Scientist: The surface this antibody Fv covers is a patch of helices and adjoining loops on an AsnC family transcriptional regulator from Pseudomonas. Numbering is sequential along each chain, with HC marking the binder's heavy chain and LC its light chain.

The target is: MRKLERRGVIRGYGAIIDQHKVAPGVSLLVLAALSNQSGRAAQKAFEATLHNCPEVHECQLISGHFDYSLRLHCRDMEHYRLLSERWMNDDTLHIDKLVAHPVLAEVKTMAR

The starting design is: VH: QITLKESGPTLVKPTQTLTLTCTVSGFSLTSYGVHWIRQPPGKALEWLGVIYVKGRTNYNAAFMSRLTITKDNSKNQVVLTMNNMDPVDTATYYCARLLHSLYILDYWGQGTLVTVSS VL: DIQMTQSPSSLSASVGDRVTITCKASQDIYNFLAWYQQKPGKAPKLLIYDGTKRYTGVPDRFSGSGYGTDFTFTISSLQPEDIATYFCQQYAKSPWTFGQGTKLEIK

In silico complex, binder last:
């Protein structure tokens, strides 16, 4: 254990948490596409907004038809609707499309 | 410096139409929406409505039948029109800037008192 | 409409005191709540947004807490310039609604 920490292989420790006992609600996978005219400045604005959003647990820049994959935890679907409405109405984010998929089950996960 | 200033009549007779103008400076109406809010003497603030950047409006249902908000981006003006004024509409009227990403009102005008009486 | 119930309606406290004001929403507004300060004859000023975050330039003595329906605004050490009416506002659902305010006076 201490050898791996000193080598930088282990960067930390974490607990595996039962989300249903600590923070009941809905987890969502959300795909976001920014407009074609957005450029790097719009990407930075979008990413900065997500960093300040406690409901957003993960955000990856991805390839394909969408630019970002997000993992959200919201209290309910109405909470997500209100949040996503604000993102879509913020012209500085240049969001073209959001597609939300509520997570029905965690089939396989890994500790991070 | 960011400013908003309300202007228009300070006295209106019952049944008349109120028209107020919000003149903004230090920001563009192509980048920020504007709200109208009023405060009757000694009472809570009441939200009247908003005009968004692209011109879409959203009105408080309590006022929707007699309320119109329009804007002219080139003149930096947002206009509130309220029909069929009544003495209960006596209030200080404010315009305020919408900070879009947070939906909060970060800059307010000084307000203008409008009295509705015979 | 979401009703915002604020308490107390007025309070009097001494310089240096901890002051607490509460705001209750008639339905879940998550963290979509702001606190404003309004001095007599002046426009409101934003202090706290998203329930807990201080707006730019707001002194550290002002803080907010809460989530869902029950929210608290705190002044940790009251100053003479804090004489004002304080009110909450929800922005979860239209129409956006305000608490009736708490008038704060210094003894």
């Amino acid at each position: 254990m201490r050898k791996l920490e000193r080598r930088g292989v282990i960067r930390g420790y974490g607990a595996i948490i039962d989300q249903h006992k600590v923070a009941p609600g809905v987890s969502l996978l959300v795909l976001a596409a920014l407009s074609n005219q957005s450029g790097r400045a719009a990407q930075k604005a979008f990413e900065a907004t997500l960093h300040n959003c406690p409901e957003v647990h993960e955000c990856q820049l991805i390839s394909g038809h969408f630019d970002y994959s997000l993992r959200l935890h919201c209290r309910d679907m109405e909470h997500y609707r209100l949040l996503s409405e604000r993102w879509m109405n913020d012209d500085t984010l240049h969001i073209d499309k959001l597609v939300a998929h509520p997570v029905l089950a965690e089939v396989k996960t890994m500790a991070r | 410096q960011i400013t908003l200033k309300e202007s228009g009549p300070t006295l209106v007779k019952p049944t008349q139409t109120l028209t107020l103008t919000c003149t903004v400076s230090g920001f563009s109406l192509t980048s920020y929406g504007v709200h109208w809010i009023r405060q009757p003497p000694g009472k809570a603030l009441e939200w009247l409505g908003v005009i968004y950047v692209k011109g879409r409006t959203n009105y408080n249902a309590a006022f929707m039948s007699r309320l119109t908000i329009t804007k002219d981006n080139s003149k930096n003006q947002v206009v509130l029109t309220m029909n069929n004024m009544d003495p209960v509409d006596t209030a200080t009227y404010y315009c305020a800037r919408l900070l879009h990403s947070l939906y909060i009102l970060d800059y307010w005008g000084q307000g203008t008192l409008v009295t509705v009486s015979s | 409409d979401i009703q915002m119930t604020q308490s107390p309606s007025s309070l009097s406290a001494s310089v240096g005191d901890r002051v607490t004001i509460t705001c209750k929403a008639s339905q879940d507004i998550y963290n979509f709540l702001a606190w404003y300060q309004q001095k007599p004859g002046k426009a409101p000023k934003l202090l706290i947004y998203d329930g807990t975050k201080r707006y730019t330039g707001v002194p550290d003595r002002f803080s907010g807490s809460g989530y869902g329906t029950d929210f608290t605004f705190t002044i940790s050490s009251l100053q003479p310039e804090d004489i004002a009416t304080y009110f909450c506002q929800q922005y979860a659902k239209s129409p956006w609604t305000f608490g009736q305010g708490t008038k704060l006076e210094i003894k």

Colleague: All structures and outcomes here are computational predictions, not measurements. At the start, LC lies over target Arg75, Asp76, Glu78, His79 and Leu82, HC reaches Asn89 and Asp90, and both meet Arg86. Each trial is compared with the parent, meaning the best design so far.

Scientist: Does HC V53R impair binding to the target?

Colleague: Yes, predicted binding is severely impaired. HC Val53 only grazes target Asp91, and with arginine the binder cannot be placed reliably. A positive charge near an aspartate looks attractive, so the contacts don't explain the loss.

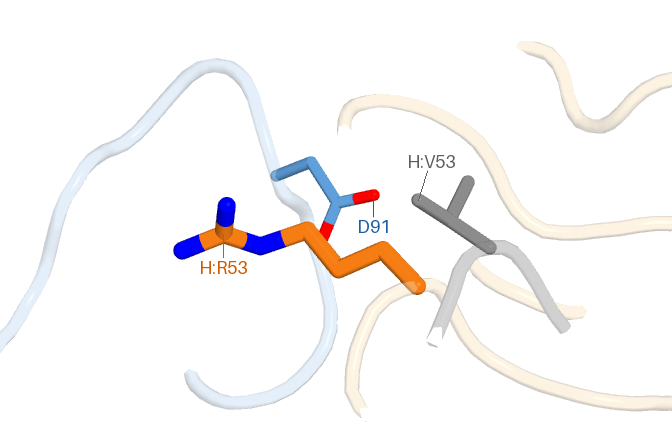
HC V53R beside target Asp91, with the old side chain gray, the new one orange and the target blue. Here and below, any dashes link polar atoms that lie close in one sampled model; the description keeps to bonds found in a majority of the models.

Scientist: Does HC S101Y with LC Y30D leave binding intact?

Colleague: No, modelled binding is far weaker. In the parent, HC Ser101 makes a backbone hydrogen bond to target Asp90, while LC Tyr30 lies against target Arg75, Asp76, His79 and Leu82 and hydrogen-bonds to Asp76. The variant has no dependable pose. Target Asp76 might repel the new aspartate, but either mutation could be responsible.

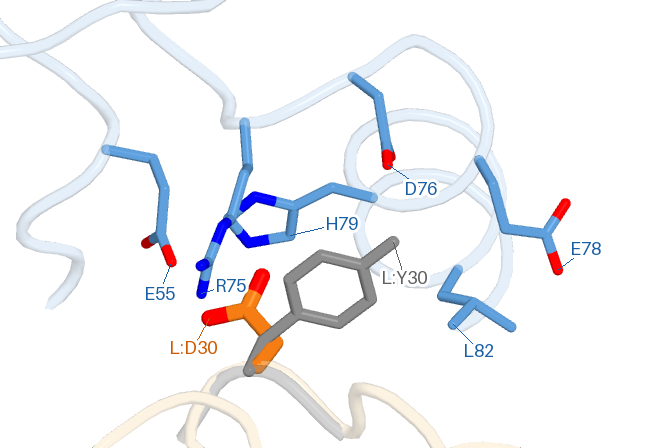
LC Y30D laid onto the parent's pose, near target Arg75, Asp76, His79 and Leu82.

Scientist: Predict the direction in which LC F32W shifts affinity.

Colleague: Upward; predicted affinity rises greatly, and this becomes the parent. Tryptophan keeps phenylalanine's contacts with target His79, Leu82 and Arg86 and adds Leu83. The larger ring probably covers this partly hydrophobic helix face better, although HC Tyr103 loses its hydrogen bond to target Asn89 and LC Tyr30 leaves target Leu82.

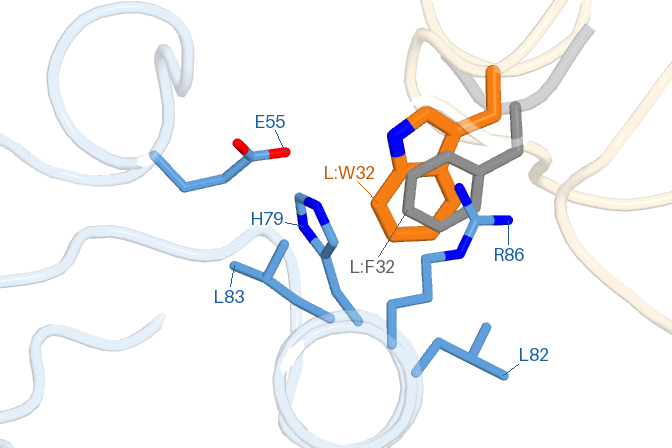
LC F32W with target His79, Leu82, Leu83 and Arg86.

Scientist: I'm curious whether LC Y30K with LC A92Q leaves the target bound more firmly.

Colleague: No, far less firmly, by prediction. The pair removes the tyrosine that hydrogen-bonds to target Asp76 and the His79 backbone, and enlarges an alanine that brushes target Leu82 and Arg86. No reliable pose emerges, and the two effects can't be separated.

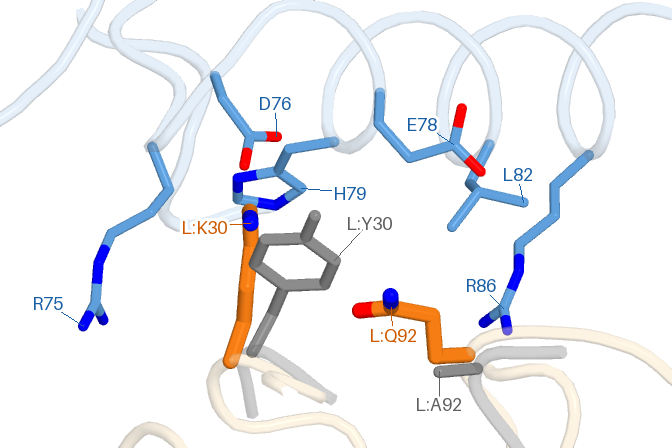
LC Y30K and A92Q laid onto the parent's pose, near target Asp76, His79, Leu82 and Arg86.

Scientist: Could you check whether HC R56S gives the target a stronger partner?

Colleague: No, an equivalent one is predicted, so the parent stays. HC Arg56 only skims target Asn89 here, and serine makes no lasting contact, so there seems little to lose.

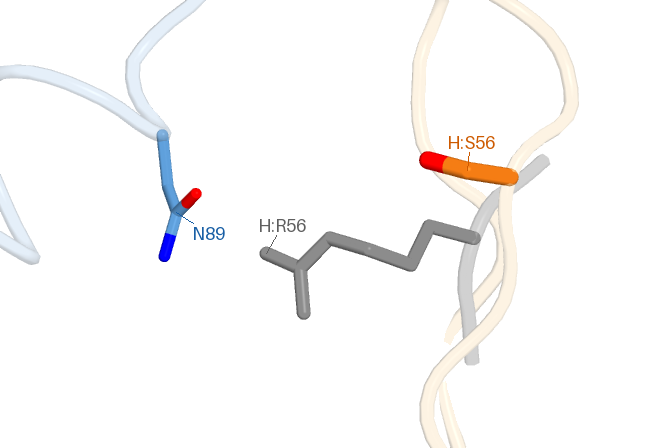
HC R56S beside target Asn89.

Scientist: Relative to the parent, would LC W32Y raise or lower binding?

Colleague: It is expected to lower it. Tyrosine still meets target His79 and Arg86 and hydrogen-bonds to Glu55 and His79, but gives up Leu82 and Leu83. Covering those leucines apparently matters more than the new polar bonds and the contacts regained elsewhere.

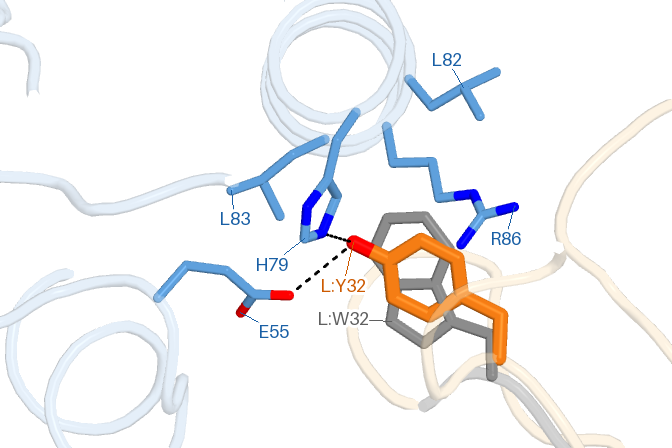
LC W32Y with target Glu55, His79, Leu82, Leu83 and Arg86.

Scientist: Does LC Y91F impair binding?

Colleague: No; predicted binding is left intact, and the parent stays. Both residues hydrogen-bond to target Arg86 through their backbone, which presumably makes the hydroxyl dispensable.

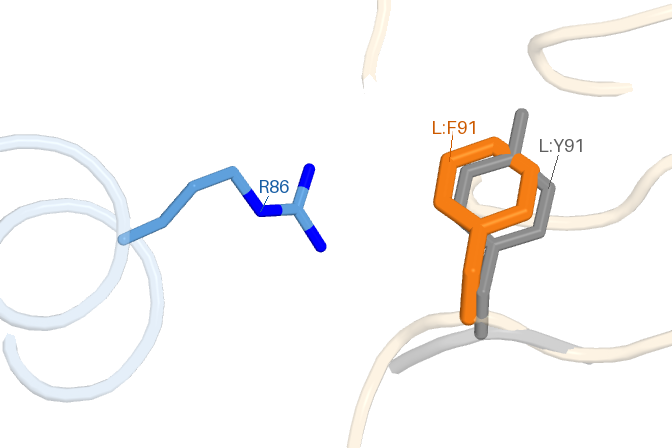
LC Y91F beside target Arg86.

Scientist: Does LC N31Y leave binding intact?

Colleague: Yes, and it improves computed binding, so it is carried forward. Asparagine hardly reaches target Pro54 and Glu55, whereas tyrosine rests against both and hydrogen-bonds to Glu55. A ring with a polar tip plausibly suits a proline beside a carboxylate. LC Tyr30 also regains target Leu82.

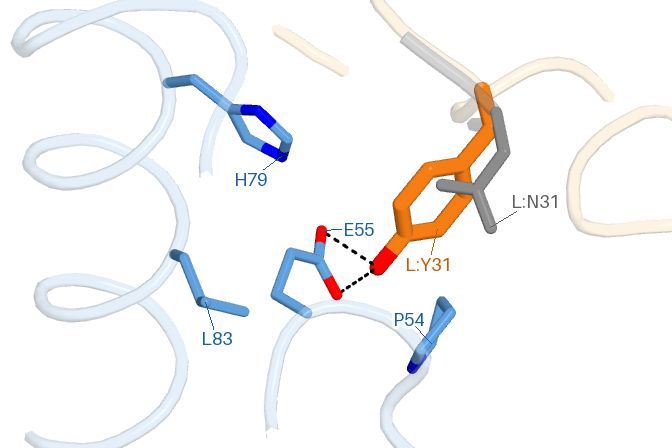
LC N31Y with target Pro54 and Glu55.

Scientist: Which way does HC R56Y with HC Y103N shift affinity?

Colleague: Downward; predicted affinity drops. HC Tyr56 lacks arginine's faint contact with target Asn89. HC Asn103 still meets target Arg86, but LC Ala92 loses a backbone hydrogen bond to that arginine. The ring at HC 103 may help position it, though this pair doesn't isolate that effect.

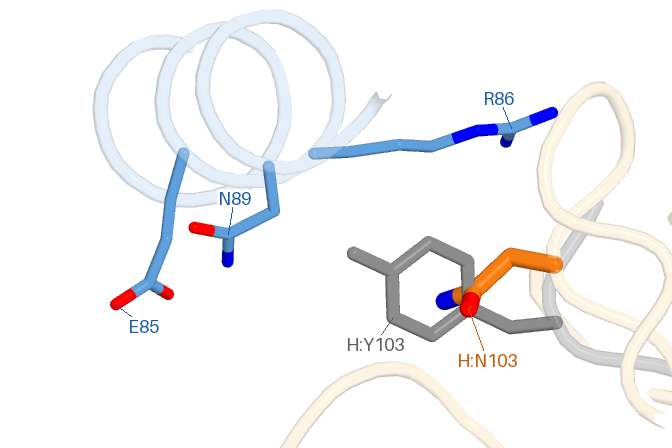
HC Y103N with target Glu85, Arg86 and Asn89.

Scientist: I wonder whether HC H100S holds the target more firmly than the parent does.

Colleague: No, about as firmly in the prediction, so it isn't kept. Histidine has no steady contact in this parent, and serine merely brushes target Asp90.

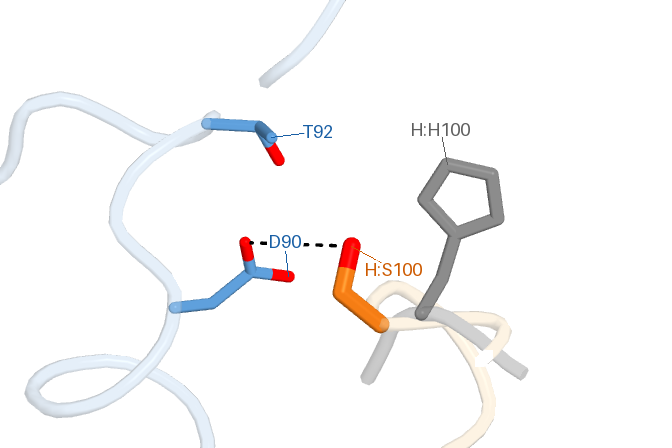
HC H100S near target Asp90 and Thr92.

Scientist: Does LC Y31K give the target a stronger partner?

Colleague: No, a weaker one is predicted. Lysine forms a salt bridge with target Glu55 but leaves Pro54. Charge pairing seems a poor substitute for the ring against proline, even with HC His100 now touching target Thr92.

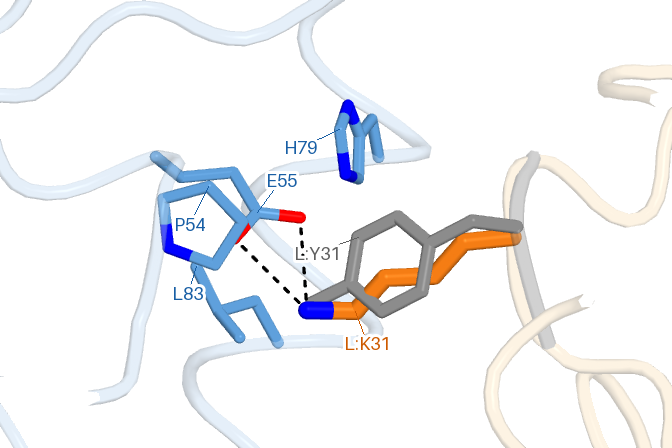
LC Y31K with target Pro54 and Glu55.

Scientist: Would HC G33I with HC S101I raise or lower binding?

Colleague: Raise it, the prediction says, and both join the parent. HC Ile33 reaches target Asp90 and Thr92, where glycine made no steady contact. HC Ile101 trades serine's hydrogen bond to target Asp90 for nonpolar contact with Ala48, and HC Tyr52 settles against target Asn89, Asp90 and Asp91. This added packing seems to outweigh losing the LC Ala92 bond to target Arg86 and the LC Lys93 salt bridge to target Glu78. Neither mutation can be credited alone.

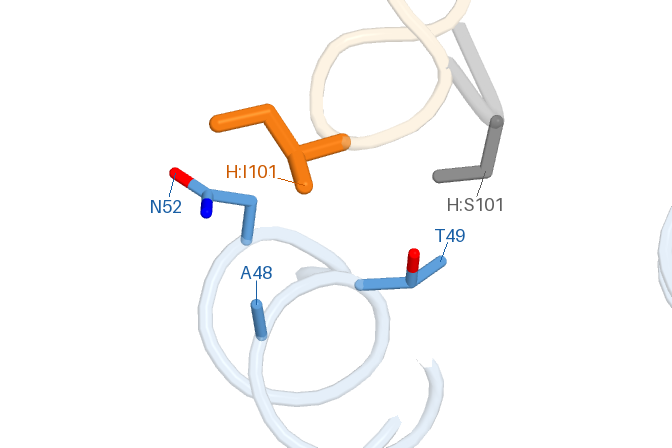
HC S101I, with the old binder laid onto the new pose, near target Ala48, Thr49 and Asn52.

Scientist: Does HC V53Y with HC R56Q impair binding?

Colleague: Yes, modelled binding is greatly impaired. Tyrosine keeps valine's contacts with target Asp91 and Thr92. In this parent, however, HC Arg56 hydrogen-bonds to both the side chain and backbone of target Asn89, and glutamine loses that grip. HC Ile33 also leaves target Asp90 and Thr92, and HC Tyr52 leaves Asp90. The arginine may matter more now, or the bulky tyrosine may displace its neighbours.

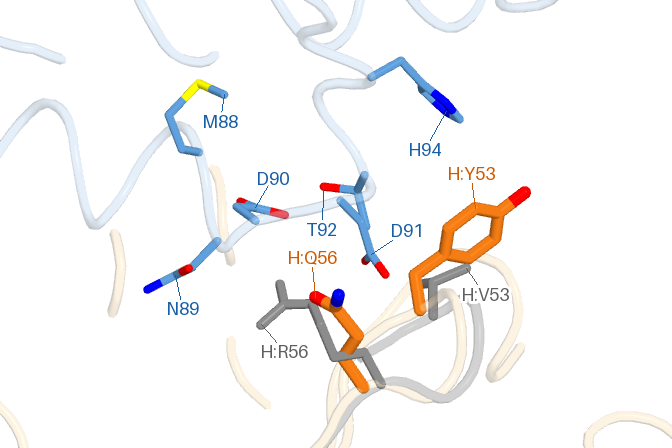
HC V53Y and R56Q with target Asn89, Asp90, Asp91 and Thr92.

Scientist: Does HC Y52W leave binding intact?

Colleague: Yes, predicted binding is essentially untouched, and tyrosine stays. Tryptophan keeps target Asn89 and Asp90 but not Asp91, while HC Ile33 loses target Asp90 and HC Arg56 a hydrogen bond to target Asn89. Either ring appears adequate.

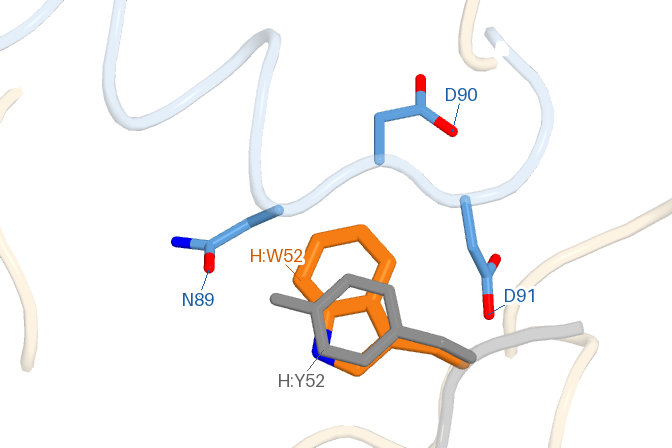
HC Y52W with target Asn89, Asp90 and Asp91.

Scientist: Predict how HC I101L shifts affinity.

Colleague: In neither direction; expected affinity is about the same, and isoleucine stays. Both side chains sit against target Ala48, so their branching seems unimportant, although HC Tyr52 loses target Asp90 and HC Leu102 loses target Asn52.

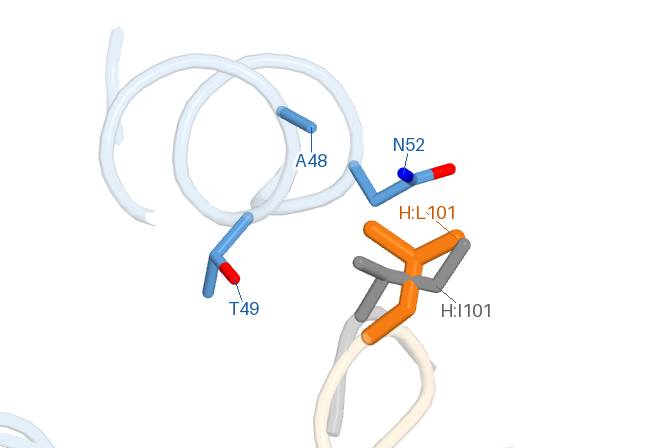
HC I101L with target Ala48, Thr49 and Asn52.

Scientist: I'm curious whether LC Y30H leaves the target bound more firmly.

Colleague: No, less firmly, as modelled. Histidine touches only target His79, giving up Arg75, Asp76, Leu82 and tyrosine's hydrogen bonds. The smaller ring probably can't span this patch.

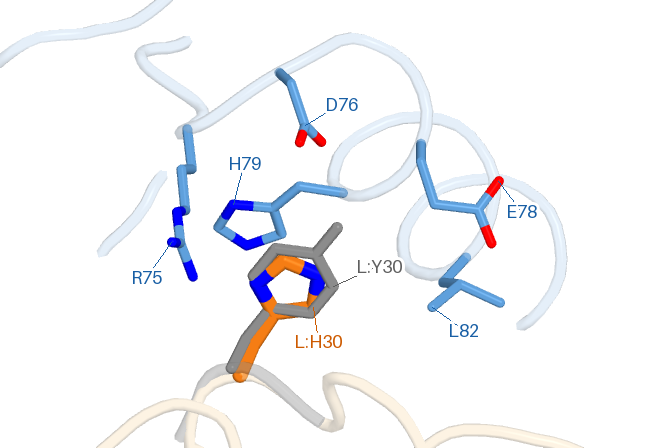
LC Y30H with target Arg75, Asp76, His79 and Leu82.

Scientist: Could you check whether HC Y52E makes a stronger partner?

Colleague: No, a weaker one is expected. Tyrosine lies along target Asn89, Asp90 and Asp91, while glutamate just grazes Asn89, perhaps repelled by the aspartates. HC Ile33 loses its contacts and HC Val53 its backbone bond to target Asp91. The LC Lys93 salt bridge to target Glu78 returns but doesn't compensate.

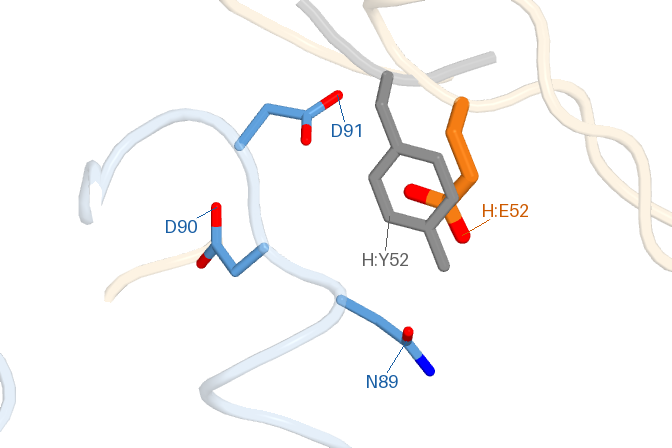
HC Y52E with target Asn89, Asp90 and Asp91.

Scientist: Which design ranks highest overall?

Colleague: The one carrying LC F32W, LC N31Y, HC G33I and HC S101I. It is predicted to bind far better than the start, with a confidently modelled interface.

Its sequence is: VH: QITLKESGPTLVKPTQTLTLTCTVSGFSLTSYIVHWIRQPPGKALEWLGVIYVKGRTNYNAAFMSRLTITKDNSKNQVVLTMNNMDPVDTATYYCARLLHILYILDYWGQGTLVTVSS VL: DIQMTQSPSSLSASVGDRVTITCKASQDIYYWLAWYQQKPGKAPKLLIYDGTKRYTGVPDRFSGSGYGTDFTFTISSLQPEDIATYFCQQYAKSPWTFGQGTKLEIK

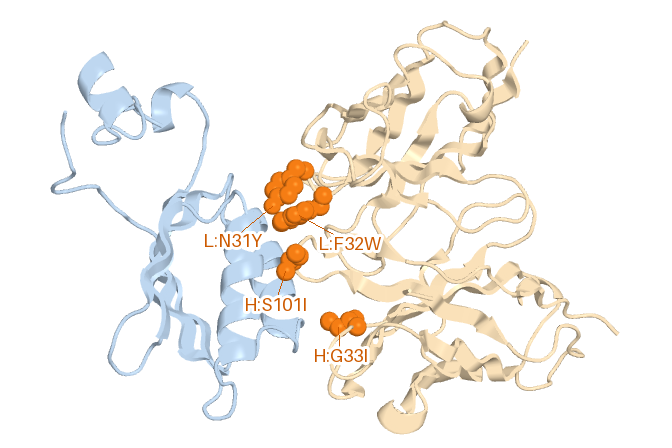
The whole final complex, with the target pale blue, the binder pale orange and side chains that differ from the start as orange spheres.

Scientist: What does this target want from a binder?

Colleague: The predictions favor a row of aromatics on LC: Tyr30 spanning target Arg75, Asp76 and His79, Tyr31 over target Pro54 and Glu55, and Trp32 covering target Leu82 and Leu83. On HC, they favor an aromatic at 52 against target Asn89 and Asp90 and, taken together, Ile33 near target Thr92 with isoleucine or leucine at 101 against target Ala48. They also favor keeping HC Val53 by target Asp91 and, on evidence from paired mutations, HC Arg56 on target Asn89 and HC Tyr103 on target Arg86.

They disfavor smaller rings at LC 30 and 32, arginine at HC 53, glutamate at HC 52 beside the target's acidic loop, and trading the ring at LC 31 for a salt bridge.